# Reading an antibody interface on a Bacteroides DUF4248 protein

A lone tryptophan sits on a helix of our target, a DUF4248 domain-containing protein from Bacteroides, in a site that runs across helices and onto the chain's tail. Our binder is an antibody Fv. Every structure here is a model, and every binding effect is computed rather than measured.

Target: MEEKFKPKSYSKTELSRKYNPHLCDRSAQRTLMKWIEHNKELSEQLICTGFSKMDRLFTPRQVQLIVSFLGEP

Starting binder: VH: QVQLQESGPGLVAPSQSLSITCTVSGFSLTIYNVNWVRQPPGKGLEWLGMINGLDFTLYNSALKSRLSISKDNSKSQVFLKMNSLHTDDTARYYCARLKGQEMYYWGQGTTVTVSS VL: DIVLTQSPASLSASVGETVTITCRASGNINGFLAWYQQKQGKSPQLLVYYASNLADGVPSRFSGSGSGTQYSLKINSLQPDDFGSYYCQHYSSIYTFGGGTKLEIK

Here is the predicted structure of the unmutated complex.
Amino acid sequence: MEEKFKPKSYSKTELSRKYNPHLCDRSAQRTLMKWIEHNKELSEQLICTGFSKMDRLFTPRQVQLIVSFLGEP
Amino acid sequence: QVQLQESGPGLVAPSQSLSITCTVSGFSLTIYNVNWVRQPPGKGLEWLGMINGLDFTLYNSALKSRLSISKDNSKSQVFLKMNSLHTDDTARYYCARLKGQEMYYWGQGTTVTVSS
Amino acid sequence: DIVLTQSPASLSASVGETVTITCRASGNINGFLAWYQQKQGKSPQLLVYYASNLADGVPSRFSGSGSGTQYSLKINSLQPDDFGSYYCQHYSSIYTFGGGTKLEIK
């Protein structure tokens, strides 16, 4: 039985490692940010939540947006 | 485990409307997206549109005027509706879900024939 | 919208041969390209994501490469199970498939 992904607050590091578990923290974060930036609709909606590249955390709403556009980690 | 299964009418007359249901299991429609893709006989894949966990929808621009995607989260069902059918709309219709950014999980597809 | 042009549209090859299928994008897609395999009567299956990463369970005789507007899928030492159709796909908020390449046994 596979564990379900739970939409909650995650650090950038934590969520990035869920998407890319074989990359180091810096590479995983950089890769997730590239994916977000490439998706114009996701990027626009994240900006509307007050998202900043300098934030260390994603709020539960921001995590919902990311997963809704990019799929499960 | 993630599963998707399409069901549709099989045969539909031209100018009528098509309704196809994608029943999902193993994930919540309030979180994840579902995409629709079709494939005419002997031809390639064509993305139709998507609905995500926050009810945001996007459609293939060439087909947007005829398409509607909706869902019922409590029944774990996603619906594709296409109006004003032509024989060109004869195809196998798939629903699929992303893992990462790619369509990793696919249904088996359902064939819809639009006969003139 | 980005248009993907696959070539060739069809290809005949023998078991053991090496083949290359190409996908050209109408604009820079920065490596956001996937490859799918579809066997007769089956749903598509992901082979390659982000231009060059193999999906889980895909044999290493498959490889993806490319950047910018030019991308390729290479299949070394073809096996009987590799015959079928191959599609490239660009992904962003919308999705675009290439026209497909049918790989047939010679």

Numbering is sequential along each chain. Binder residues are marked heavy or light, and each trial alters the template, the best design so far.

## 1. Heavy G53Y/light S93F

Heavy G53, in CDR-H2, grazes target S68, while light S93, in CDR-L3, rests against target E41. Is this a gain-of-binding variant?

No, predicted binding collapses. No reliable pose emerges. Either new ring could crowd a spot that held a small residue.

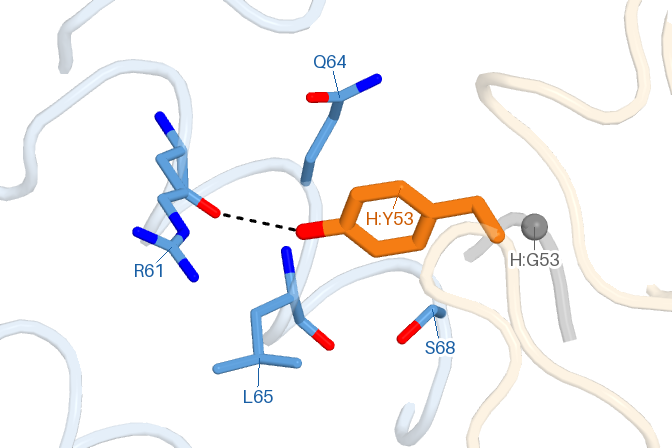
Heavy G53Y near target Q64, L65 and S68, with the old side chain gray, the new one orange and target residues blue. Throughout, dashed lines are the polar contacts of just the one model drawn; some don't hold up in repeat predictions, and the text doesn't count them.

## 2. Light F32L/Y95W

Light F32, in CDR-L1, lies against the target's tryptophan, W35, and H38; light Y95 has no lasting contact. Could this pair boost affinity?

No, it likely cuts binding sharply. The model finds no convincing pose. Losing an aromatic contact or adding bulk to CDR-L3 could be responsible.

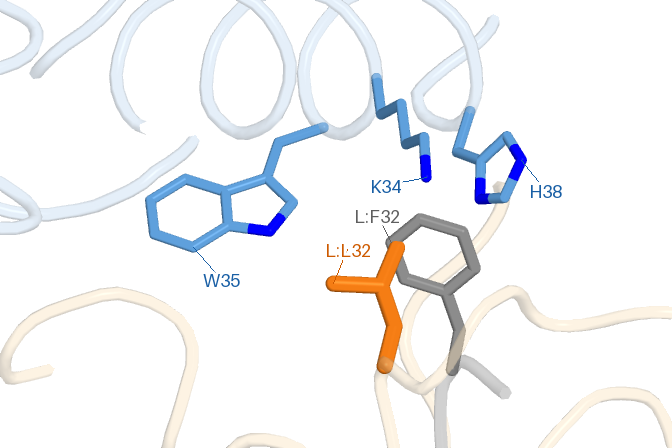
Light F32L beside target K34, W35 and H38.

## 3. Heavy R97L

Heavy R97, at the base of CDR-H3, forms a salt bridge with target E72. Tighter or looser with leucine?

Much tighter, the model predicts. Heavy L97 makes no steady target contact, but heavy K99 now meets target P73, and light Y50 meets target T31 and W35. Removing arginine may let the loops settle better, outweighing the lost salt bridge. This becomes the template.

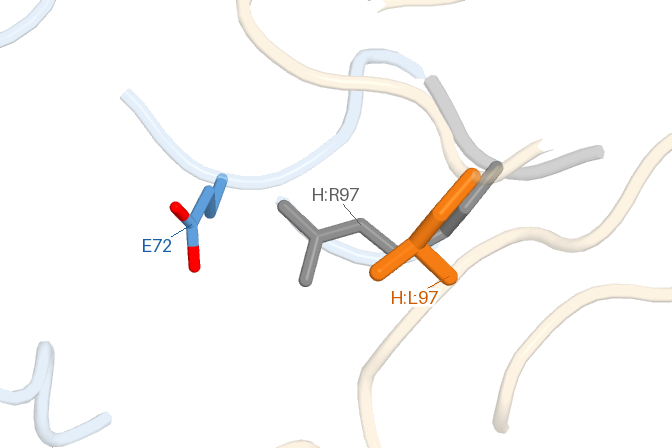
Heavy R97L near target E72.

## 4. Heavy N52G

Heavy N52, in CDR-H2, sits against target S68. Does glycine bring a gain in binding?

No, the predicted loss is large. No dependable pose remains. Besides removing a contact, the substitution puts two glycines in a row, which may make the loop too flexible.

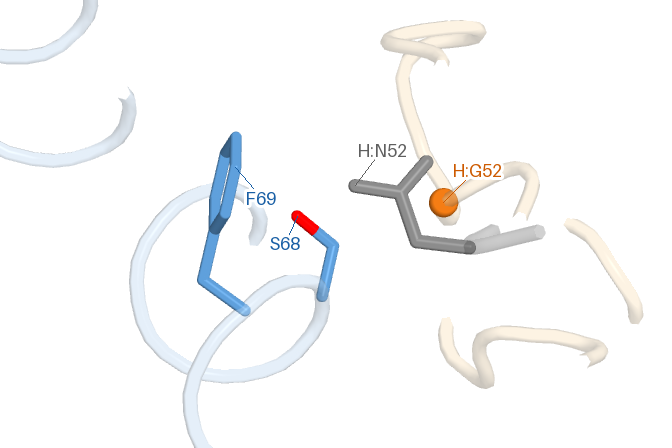
Heavy N52G beside target S68 and F69.

## 5. Heavy Y32N/F56Y

Heavy Y32, in CDR-H1, contacts target V67 and E72; heavy F56, in CDR-H2, contacts target E41 and F69. Could these substitutions strengthen binding?

Yes, they likely do. Heavy N32 hydrogen-bonds to target E72, and heavy Y56 keeps both of the ring's contacts. An amide facing the carboxylate is a plausible reason, though this trial cannot separate the two. Both enter the template.

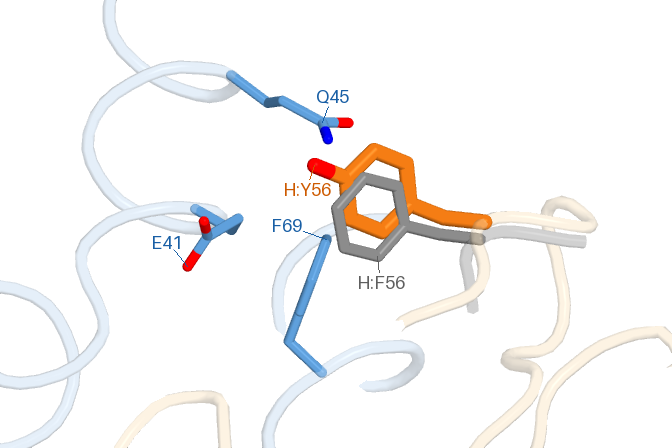
Heavy F56Y beside target E41, Q45 and F69.

## 6. Heavy F27L/L54V

Heavy F27, in CDR-H1, touches target E72, and heavy L54, in CDR-H2, covers target Q64, L65 and S68. Tighter or looser with smaller side chains?

Neither, really, in the prediction. Heavy L27 only brushes target E72, while heavy V54 keeps all three partners. Heavy M50 and L58 lose contacts, apparently at little net cost. The template stays.

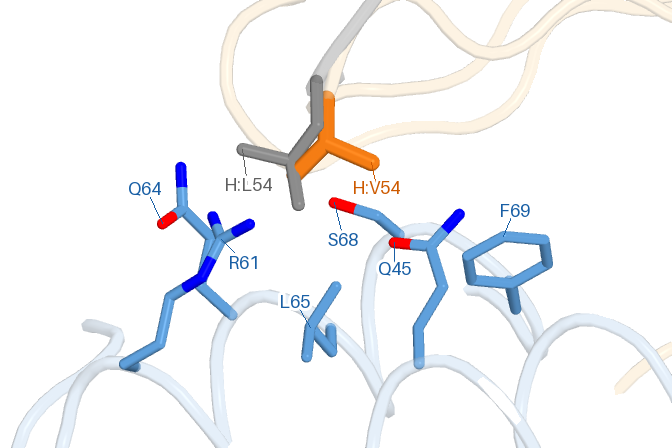
Heavy L54V near target Q64, L65 and S68.

## 7. Heavy F27Y/light I29Y

Heavy F27 leans on target E72, and light I29, in CDR-L1, skims target H38. Do two tyrosines gain binding?

No, the predicted effect is neutral. Heavy Y27 adds a hydrogen bond to target E72, light Y29 stays peripheral, and heavy I31 loses target P7. These shifts may cancel, and neither substitution is kept.

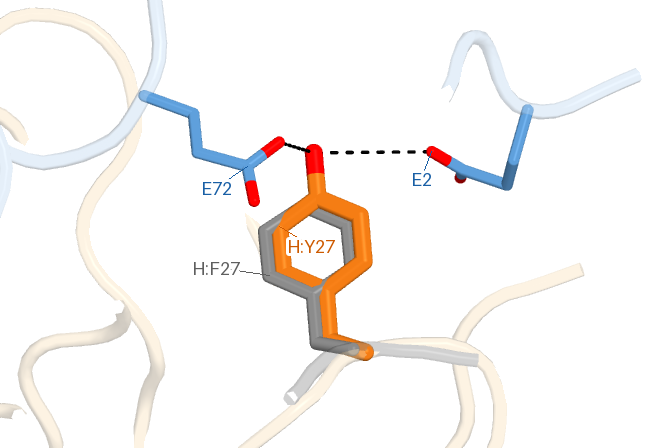
Heavy F27Y near target E2 and E72.

## 8. Heavy G53A/Y56F

Heavy G53 hardly reaches target S68, while heavy Y56 presses against target E41 and F69. Could adding a methyl and removing a hydroxyl boost affinity?

No, binding likely stays level. Both positions keep their partners, though heavy M50 and L54 each drop a contact. Alanine seems to fit, and the hydroxyl looks dispensable. The template is unchanged.

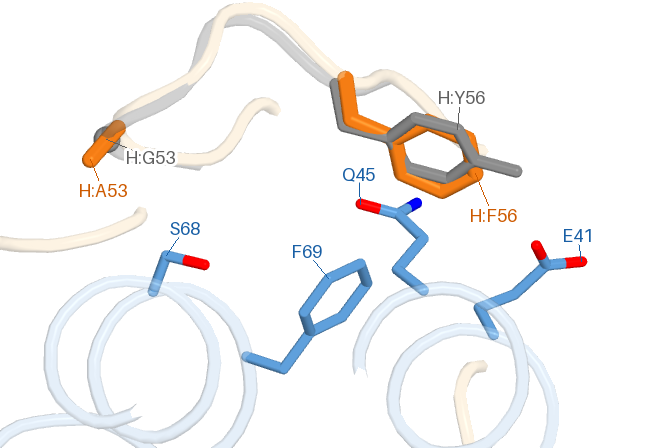
Heavy G53A/Y56F near target E41, S68 and F69.

## 9. Heavy I31L/G53S

Heavy I31, in CDR-H1, rests on target P7, and heavy G53 lies just by target S68. Tighter or looser after this pair?

Far looser, by prediction. Heavy L31 shifts to target K4 and E72, while heavy S53 adds no contact. Heavy N32 loses its hydrogen bond to target E72, and heavy K99 leaves target P73. Either substitution could be disturbing the grip on the tail.

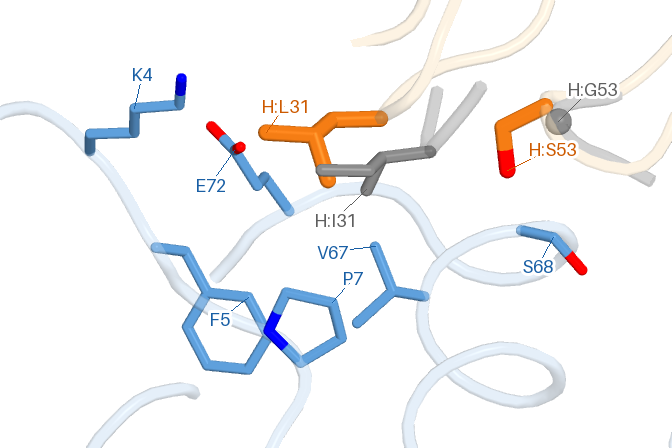
Heavy I31L/G53S near target K4, P7, S68 and E72.

## 10. Heavy G53L/Y56L

Heavy G53 sits at the edge of target S68, and heavy Y56 spans target E41 and F69. Is the double leucine a gain-of-binding variant?

No, it is predicted to lose heavily. No trustworthy pose appears. Losing the ring may hurt, but every variant exceeding alanine at heavy 53 has fared badly. That suggests limited room, although each carried a second substitution.

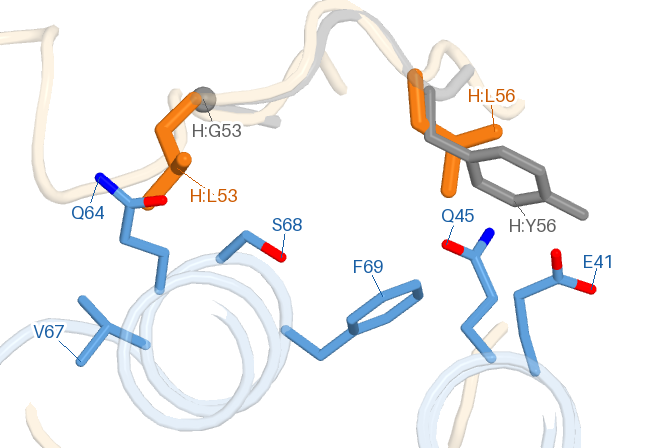
Heavy G53L/Y56L near target E41, Q64, S68 and F69.

## 11. Light Y50R

Light Y50, in CDR-L2, lies against target T31 and W35. Could arginine improve binding?

No, it likely weakens it. Light R50 keeps target W35 and hydrogen-bonds to target N20, but gives up target T31. CDR-H3 also loses contacts with target L70 and P73. A broad ring probably suits this helix better than a flexible, charged chain.

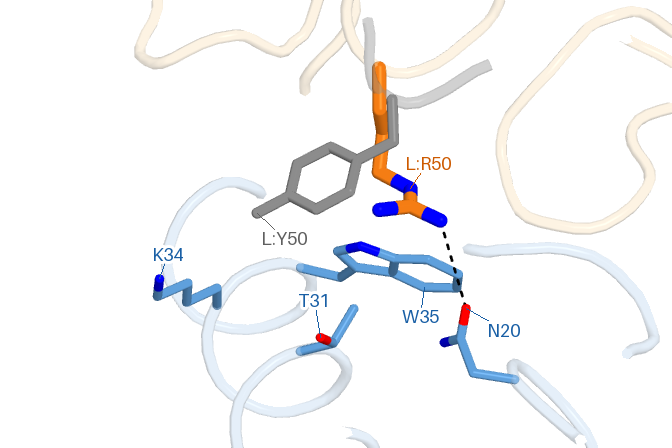
Light Y50R near target N20, T31 and W35.

## 12. Light F32L/Y50L

Both rings touch target W35, with light F32 also reaching target H38 and light Y50 target T31. Tighter or looser with leucines?

Looser, according to the model. Both leucines still meet target W35, but the T31 contact goes, as do backbone hydrogen bonds to target H38 and L70. New contacts elsewhere do not compensate. Leucine may be a poor stand-in for a flat aromatic face.

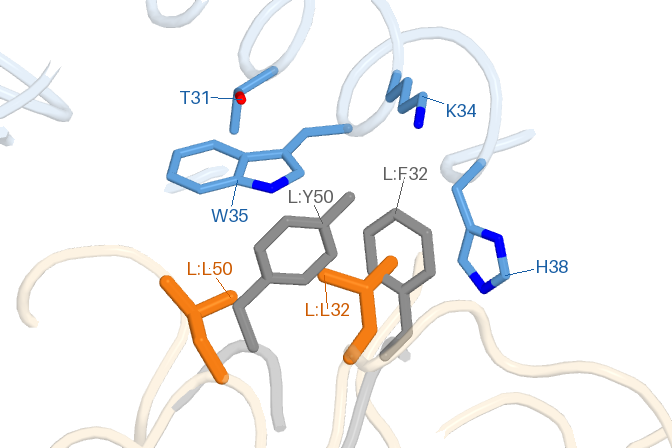
Light F32L/Y50L beside target T31, W35 and H38.

## 13. Heavy G100R/light Y49D

Heavy G100, in CDR-H3, makes backbone hydrogen bonds with target L70 and E72; light Y49, in the framework, has no steady contact. Does this variant gain binding?

Yes, it is predicted to. Heavy R100 keeps those bonds, lies against target Y19 and P73, and hydrogen-bonds to target N20 and the Y19 backbone. Its length and polar tip plausibly explain the gain, though light D49, still out of contact, could help indirectly. Both join the template.

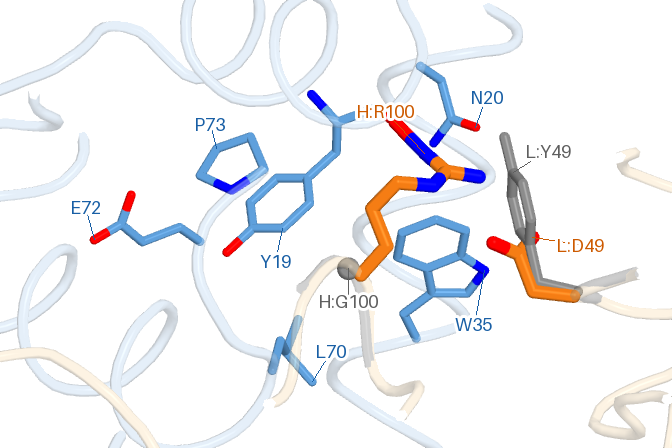
Heavy G100R/light Y49D near target Y19, N20, L70, E72 and P73.

## 14. Heavy T30I/light S93K

Heavy T30, in CDR-H1, grazes target Q64, and light S93 touches target E41. Could these substitutions raise affinity?

No, binding likely holds steady. Heavy I30 remains marginal, and light K93 loses contact with target E41 despite its complementary charge. Gains and losses elsewhere seem to balance, so the template stands.

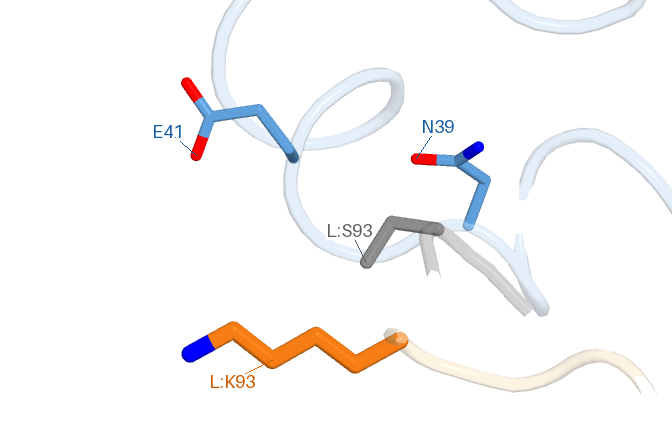
Light S93K near target N39 and E41.

## 15. Heavy L98Y/Q101V

In CDR-H3, heavy L98 contacts target L70 and G71, while heavy Q101 contacts target W35 and L70. Tighter or looser after both change?

Looser, the model says. Heavy Y98 trades target G71 for F69, and heavy V101 keeps the glutamine's partners. The contacts do not explain the decline, and neither substitution can be singled out.

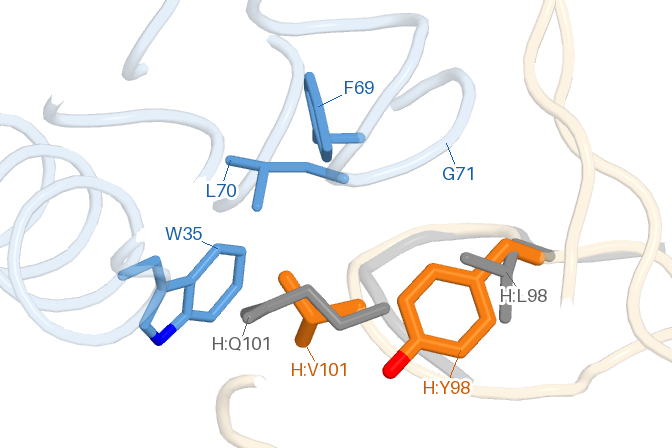
Heavy L98Y/Q101V near target W35, F69, L70 and G71.

## 16. Heavy L54N/L98I

Heavy L54 covers target Q64, L65 and S68, and heavy L98 meets target L70 and G71. Is this a gain-of-binding variant?

No, predicted binding is about even. Heavy N54 swaps its packing for a hydrogen bond to target Q64, and heavy I98 keeps only target G71. New hydrogen bonds from heavy T30 and N52 may help offset the lost packing. Neither substitution is kept.

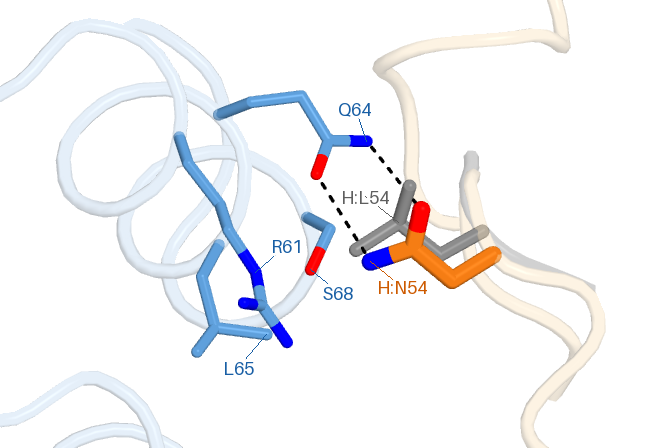
Heavy L54N near target Q64, L65 and S68.

## What the target wants

The best design comes from trial 13 and carries heavy Y32N/F56Y/R97L/G100R and light Y49D. It has a confidently modelled interface and far better predicted binding than the start.

Final binder: VH: QVQLQESGPGLVAPSQSLSITCTVSGFSLTINNVNWVRQPPGKGLEWLGMINGLDYTLYNSALKSRLSISKDNSKSQVFLKMNSLHTDDTARYYCALLKRQEMYYWGQGTTVTVSS VL: DIVLTQSPASLSASVGETVTITCRASGNINGFLAWYQQKQGKSPQLLVDYASNLADGVPSRFSGSGSGTQYSLKINSLQPDDFGSYYCQHYSSIYTFGGGTKLEIK

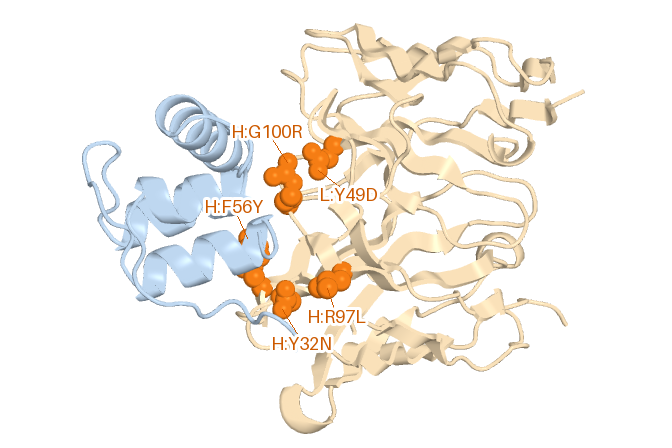
The final complex, with the target pale blue, the binder pale orange and side chains that differ from the start as orange spheres.

Around target T31, W35 and H38, the predictions favor aromatic rings at light 32 and 50. Along target S68 and F69, they favor asparagine at heavy 52, glycine or alanine at heavy 53, and a ring at heavy 56. Heavy 54 is more forgiving.

At the target's tail, the favored arrangement has asparagine at heavy 32 bonding to target E72, and leucine rather than arginine at heavy 97. Heavy L98 and Q101 hold target L70, while a long arginine at heavy 100 reaches target Y19, N20 and P73.

The models argue against bulk at heavy 53, glycine at heavy 52 and stripping the rings from target W35. They also caution against choosing by charge alone: the clearest predicted gain comes from giving up a salt bridge.